Student: The target is a SnoaL-like domain-containing protein: MTASTLADQYFATWNAADADRRAELIASTWTADATFQDPSFEATGPDELNKLIGAAQQLFPGLSFVRVGNIDEHHGYLRWTWHLKAEGQEPVAGGTDIVILAADGKIQKLIGFHDFAPAH

The starting minibinder is: GKEAVERVARKIAEYIREIVGPDEKYFNLALPAYGYIVSTPLYAKLEEGDEEVDEDELFEAFKRRLREEIRKAQ

Tutor: All the structures here are models, and every effect on binding is an estimate drawn from them, untested by experiment.

Student: The first candidate changes P to A at position 32, in the binder's second helix, where proline rests against target S40. Does that strengthen the predicted hold on the target?

Tutor: Yes, it strengthens predicted binding, so this becomes the parent, the design that further mutations build on. Alanine still touches S40, while binder N28 gains contact with target P39 and a backbone hydrogen bond to S40. Binder I12 meets target L59, though binder L31 leaves target F60. Removing proline probably lets the helix settle more comfortably.

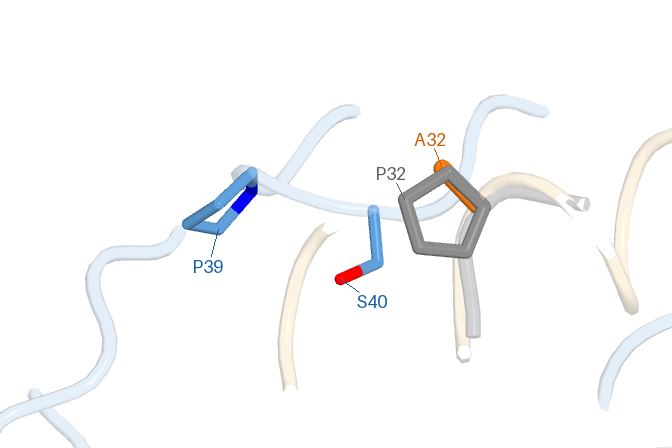
P to A at position 32, with the old side chain gray, the new one orange, and target P39 and S40 blue. The close-ups each come from a single predicted structure, whose polar contacts are dashed; the description keeps to bonds found in a majority of the models.

Student: Binder S39, on the same helix, has no lasting contact. Is predicted binding better after S to L at position 39, or not?

Tutor: Better, yes, and the mutation is kept. Leucine lies against target E48, K51 and L52, and binder V38 also reaches L52. Covering this nonpolar surface, which includes the stems of the charged side chains, seems to outweigh losing V38's backbone hydrogen bond to K51 and binder A13's contact with target L59.

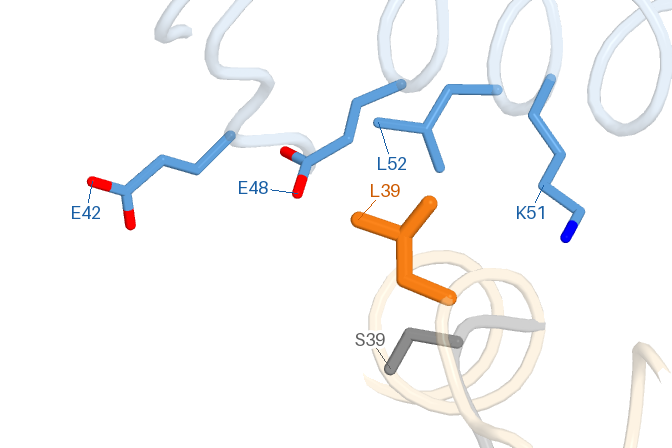
S to L at position 39, with target E42, E48, K51 and L52.

Student: Binder L42, in the third helix, doesn't engage the target. How is the computed favourability of binding affected by L to E at position 42?

Tutor: It goes up, giving a new parent. Glutamate makes no stable contact either, so the interface doesn't explain the gain.

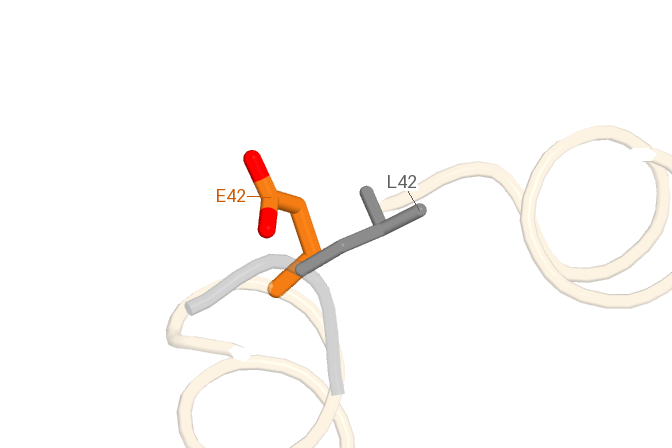
L to E at position 42, with no target residue near enough to show.

Student: Binder Y34, in the second helix, touches target A55 and L59 and hydrogen-bonds to the A55 backbone. Up, down, or flat: how does Y to F at position 34 affect predicted binding?

Tutor: Down, sharply, so the parent stays. Phenylalanine touches the same residues but lacks the hydroxyl that makes the hydrogen bond, which suggests that this bond is an important anchor.

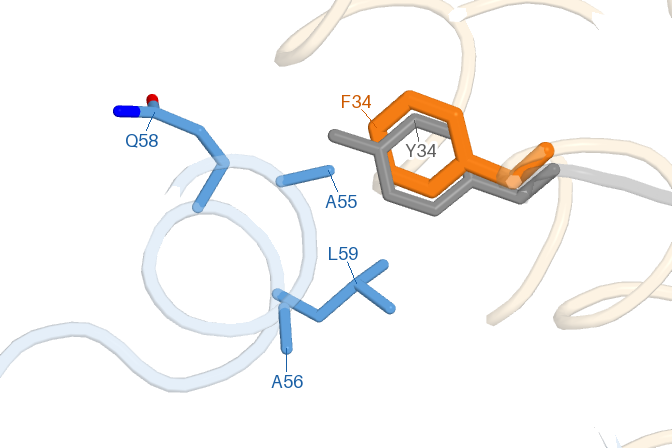
Y to F at position 34, with target A55, A56, Q58 and L59.

Student: Binder V20, in the first helix, has no regular partner on the target. Could you tell me how modelled binding shifts, if at all, with V to A at position 20?

Tutor: It doesn't shift appreciably, and valine stays. Alanine finds no partner either, so trimming this side chain probably takes nothing from the interface.

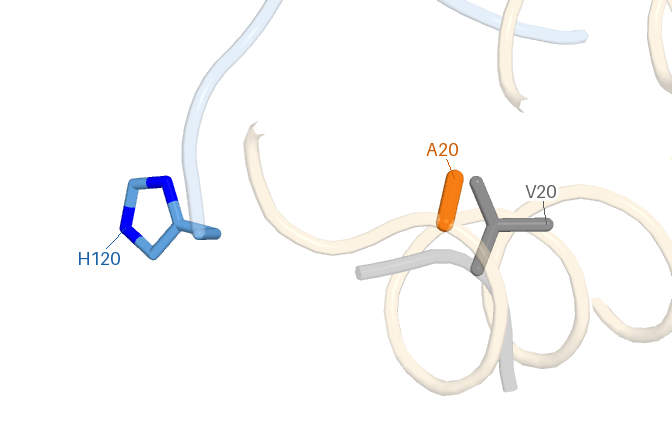
V to A at position 20, with target H120.

Student: On that helix, binder R17 only grazes target H120. Does R to N at position 17 strengthen the predicted hold?

Tutor: No, predicted binding stays roughly where it was, and the parent is unchanged. Asparagine has no persistent contact, but arginine's faint touch apparently contributes little anyway.

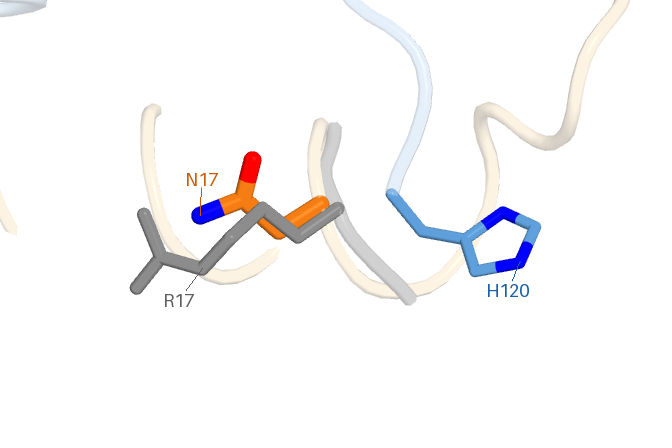
R to N at position 17, with target H120.

Student: Binder I12, also in the first helix, lightly brushes target L59. Is predicted binding better after I to R at position 12, or not?

Tutor: Not. It's far worse, and isoleucine stays. The binder can no longer be placed reliably, so there are no new contacts to read. A long, charged side chain may fit poorly beside that target leucine, or may disturb the binder's own packing.

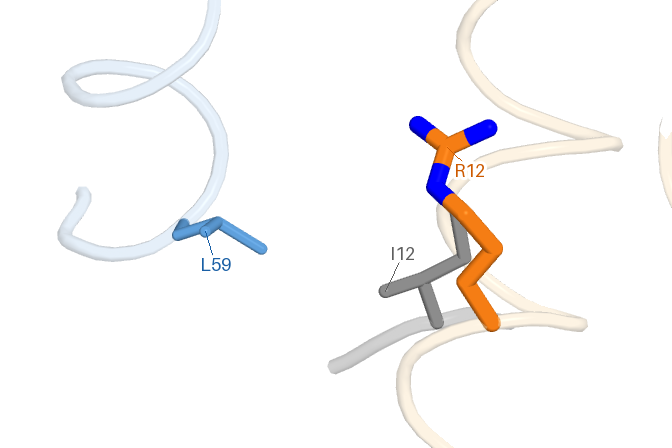
I to R at position 12, with target L59.

Student: Binder L39 lies against target E48, K51 and L52. How is the computed favourability of binding affected by L to E at position 39?

Tutor: It goes down a long way, so leucine remains. Glutamate forms a salt bridge with K51, and binder A13 and L31 gain contact with target L59 and F41, respectively. But leucine's packing disappears, along with binder V38's contact with L52. An ion pair seems a poor trade for nonpolar coverage, especially with the target's negative E48 nearby.

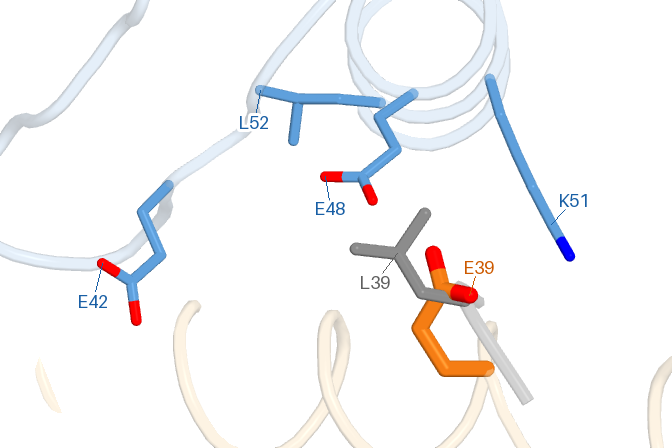
L to E at position 39, with target E42, E48, K51 and L52.

Student: Binder L31, in the second helix, touches target S40. Up, down, or flat: how does L to I at position 31 affect predicted binding?

Tutor: Flat, so it isn't adopted. Isoleucine keeps S40 and adds target F41. Leucine and isoleucine match in size and are both hydrophobic, so they probably serve about equally well.

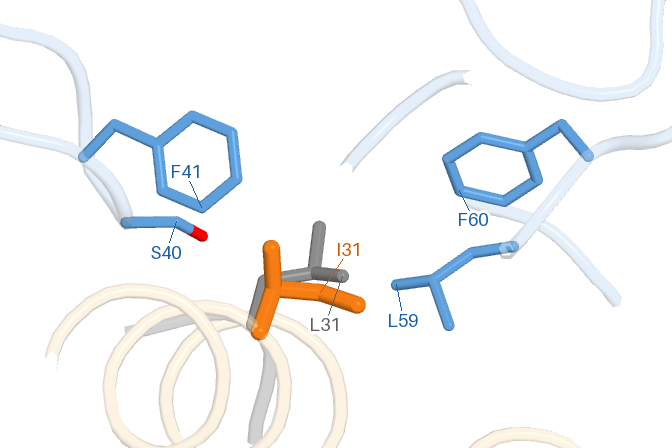
L to I at position 31, with target S40, F41, L59 and F60.

Student: Binder G21 sits in a loop and just skims target H120. Can you tell me how modelled binding shifts, if at all, with G to L at position 21?

Tutor: It doesn't really shift, and glycine stays. Leucine reaches target P118, but this contact between loops may be too exposed or mobile to add much.

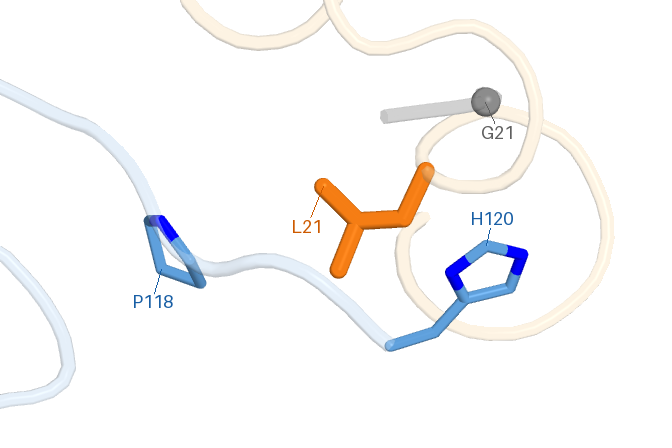
G to L at position 21, with target P118 and H120.

Student: Back to binder Y34, with its hydrogen bond to target A55 and its ring against A55 and L59. Does Y to I at position 34 strengthen the predicted hold?

Tutor: No, predicted binding gets much weaker, and tyrosine stays. No trustworthy arrangement of the complex emerges. Isoleucine is hydrophobic, but presumably cannot replace tyrosine's reach or its hydroxyl.

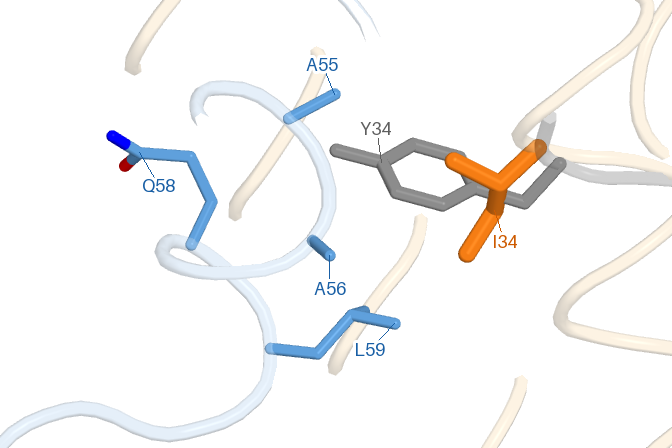
Y to I at position 34, with target A55, A56, Q58 and L59.

Student: The parent's I12 still makes only glancing contact with target L59. Is predicted binding better after I to P at position 12, or not?

Tutor: Not. It's much worse, and the mutation is dropped. Proline still grazes L59, binder A13 and I16 now touch it, and binder V5 meets target Q58. However, binder Y34 loses its hydrogen bond and binder V38 leaves target L52. Proline likely distorts the first helix, with effects that spread to the second.

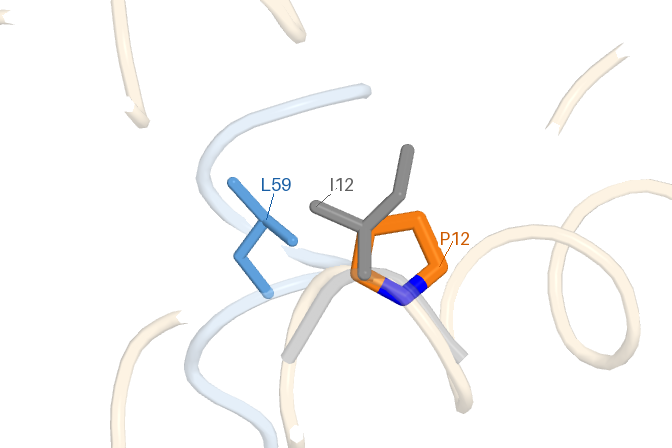
I to P at position 12, with target L59.

Student: Returning to binder V20, which has no lasting contact, how is the computed favourability of binding affected by V to N at position 20?

Tutor: It is essentially unaffected, so the parent stands. Asparagine just skims target H120. With valine, alanine and asparagine all faring alike, this looks like a tolerant position on the edge of the interface.

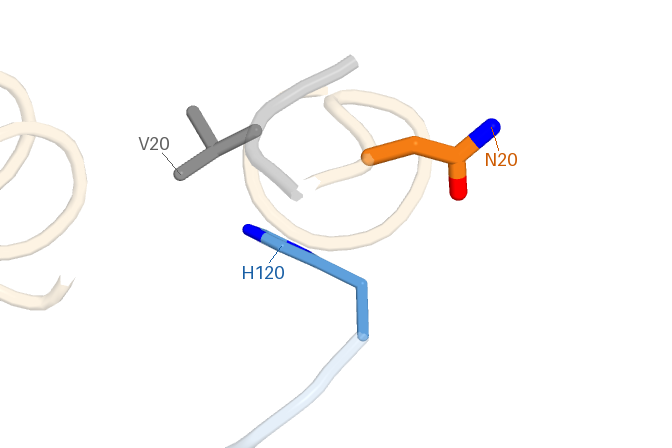
V to N at position 20, with target H120 and the old binder laid onto the new pose.

Student: The next candidate combines A to E at position 9, R to Q at position 10, V to E at position 20 and E to G at position 24. In the parent, A9 in the first helix touches target Q58, E24 in the second touches target F116 and A117, and R10 and V20 have no stable contacts. Up, down, or flat: how does this affect predicted binding?

Tutor: Down, steeply, and none is kept. Binder E9 still meets Q58, Q10 stays unengaged, E20 reaches target H120, and G24 only brushes target P118. Glycine might loosen the helix as well as removing contacts, or position 9 might be crowded, but no single mutation can be blamed.

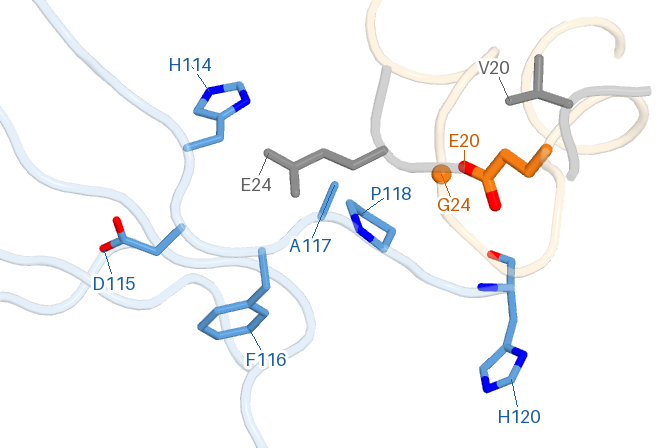
E to G at position 24 and V to E at position 20, with target H114, D115, F116, A117, P118 and H120.

Student: The parent's L39 covers target E48, K51 and L52. Could you tell me how modelled binding shifts, if at all, with L to S at position 39, which restores the starting residue?

Tutor: It shifts far downward, so leucine is retained. Serine holds onto nothing, and binder V38 loses L52. V38 regains its backbone hydrogen bond to K51, binder A13 meets target L59 and binder L31 meets target F41, but these apparently cannot make up for uncovering the nonpolar patch.

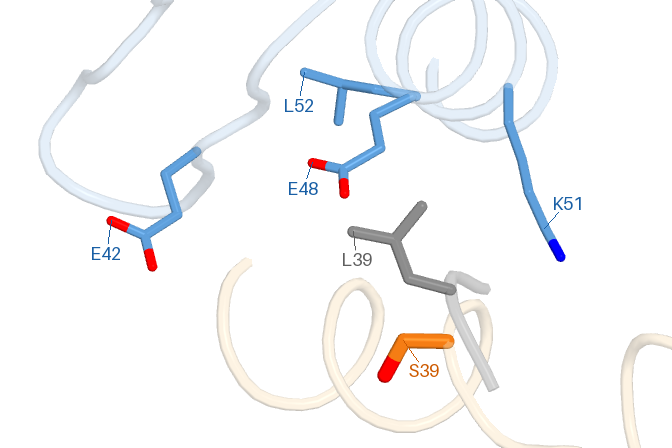
L to S at position 39, with target E42, E48, K51 and L52.

Student: Another candidate combines V to L at position 8, I to V at position 19, E to Q at position 24 and E to D at position 57. Binder V8 and I19 in the first helix and E57 in the fourth have no regular partners, while E24 rests on target F116 and A117. Does this strengthen the predicted hold?

Tutor: Yes, it strengthens predicted binding, and all four pass into the new parent. Binder Q24 keeps A117, gives up F116 and hydrogen-bonds to the backbone of target H114. Binder L8, V19 and D57 remain unengaged, while I12 sits more firmly against target L59. Glutamine's amide can donate a hydrogen bond, which glutamate normally cannot, so it plausibly contributes. But the other mutations could adjust the binder's own packing, and the credit belongs to the set.

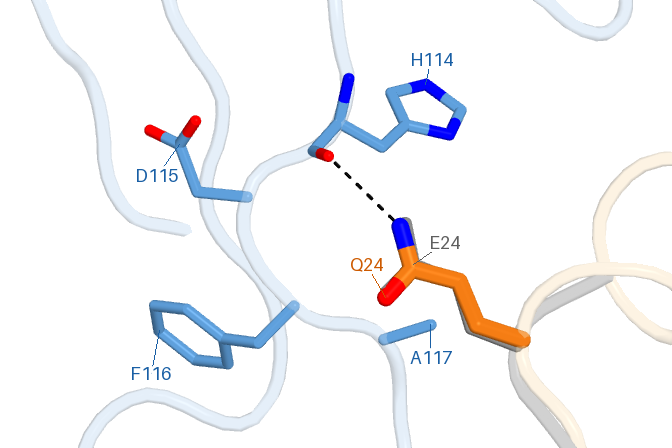
E to Q at position 24, with target H114, D115, F116 and A117.

Student: Now take A to V at position 13, L to I at position 31, L to S at position 39 and Y to L at position 43. Binder A13 in the first helix grazes target L59, and Y43 in the third grazes target A55. Binder L31 touches target S40, and L39 covers target E48, K51 and L52. Is predicted binding better after these mutations, or not?

Tutor: Not. It's far worse, and the parent stays. The modelled complex is too uncertain for its contacts to be read. Serine at 39 is the natural suspect, since it is very costly alone in the previous parent, where isoleucine at 31 is neutral. The effects at positions 13 and 43 can't be separated out.

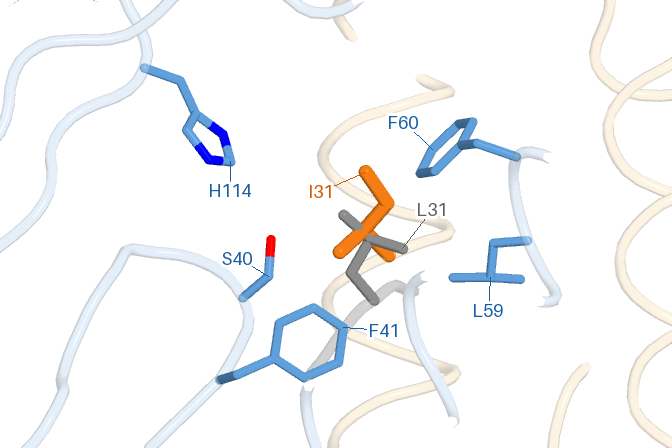
L to I at position 31, with target S40, F41, L59, F60 and H114.

Student: With binder L39 still against target E48, K51 and L52, how is the computed favourability of binding affected by L to Y at position 39?

Tutor: It goes down, though less than with serine or glutamate, and leucine stays. Tyrosine touches E48 and K51 and hydrogen-bonds to the backbones of target E42 and E48, but neither it nor binder V38 holds L52. Binder Q24 moves its hydrogen bond from target H114 to F116, binder R17 loses a backbone hydrogen bond to target H120, and binder A13 gains target L59. Each single replacement for leucine gives up L52, which suggests that covering it matters more than adding polar bonds.

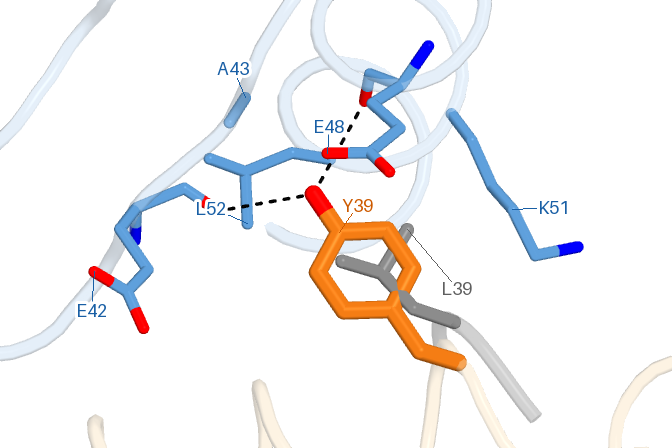
L to Y at position 39, with target E42, A43, E48, K51 and L52.

Student: Binder Y34 still lies on target A55 and L59 and bonds to the A55 backbone. Can you tell me how modelled binding shifts, if at all, with Y to V at position 34?

Tutor: It shifts downward, so tyrosine remains. Valine keeps L59 but loses both the contact and the hydrogen bond with A55, the likely cause of the drop. The contacts don't explain why it costs less than phenylalanine or isoleucine, though those are compared with an earlier parent.

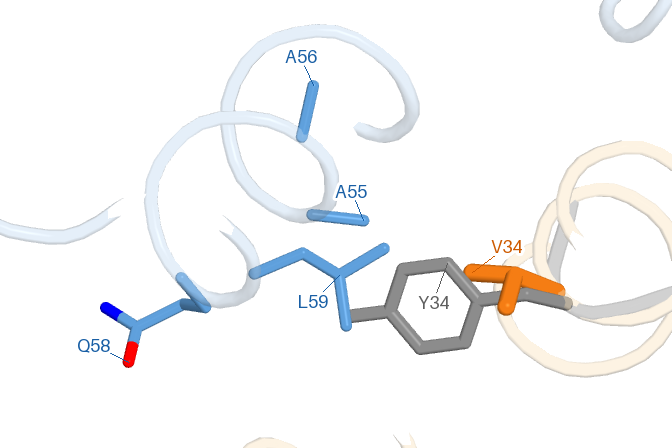
Y to V at position 34, with target A55, A56, Q58 and L59.

Student: Which design comes out best overall?

Tutor: The current parent. It carries P to A at position 32, S to L at position 39 and L to E at position 42, plus the set of V to L at position 8, I to V at position 19, E to Q at position 24 and E to D at position 57. It is predicted to bind far better than the starting design, and its interface is modelled with confidence.

Its sequence is: GKEAVERLARKIAEYIREVVGPDQKYFNLALAAYGYIVLTPEYAKLEEGDEEVDEDDLFEAFKRRLREEIRKAQ

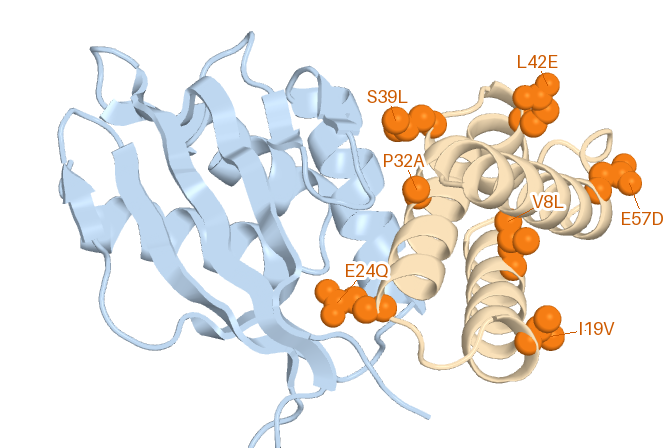
The whole final complex, with the target pale blue, the binder pale orange, and the side chains that differ from the start as orange spheres.

Student: So what does this target want from a binder?

Tutor: The predictions favour an interface carried by the binder's second helix, with two anchors. One is tyrosine at 34, its ring on target A55 and L59 and its hydroxyl bonded to the A55 backbone. The other is leucine at 39, which works with binder V38 to cover target L52 and its neighbours.

Along the same helix, they favour alanine over proline at 32 and accept leucine or isoleucine at 31, both positions facing target S40. Binder Q24 and N28 offer hydrogen bonds to target H114, and binder F27 lies on target F60, A117 and P118, though their separate contributions are unknown. The first helix does best with hydrophobic isoleucine at 12, beside target L59, while positions 17, 20 and 21 tolerate the single mutations tried.

The predictions argue against proline at 12 or 32, arginine at 12, losing the tyrosine at 34, and trading the nonpolar packing at 39 for a salt bridge or extra hydrogen bonds.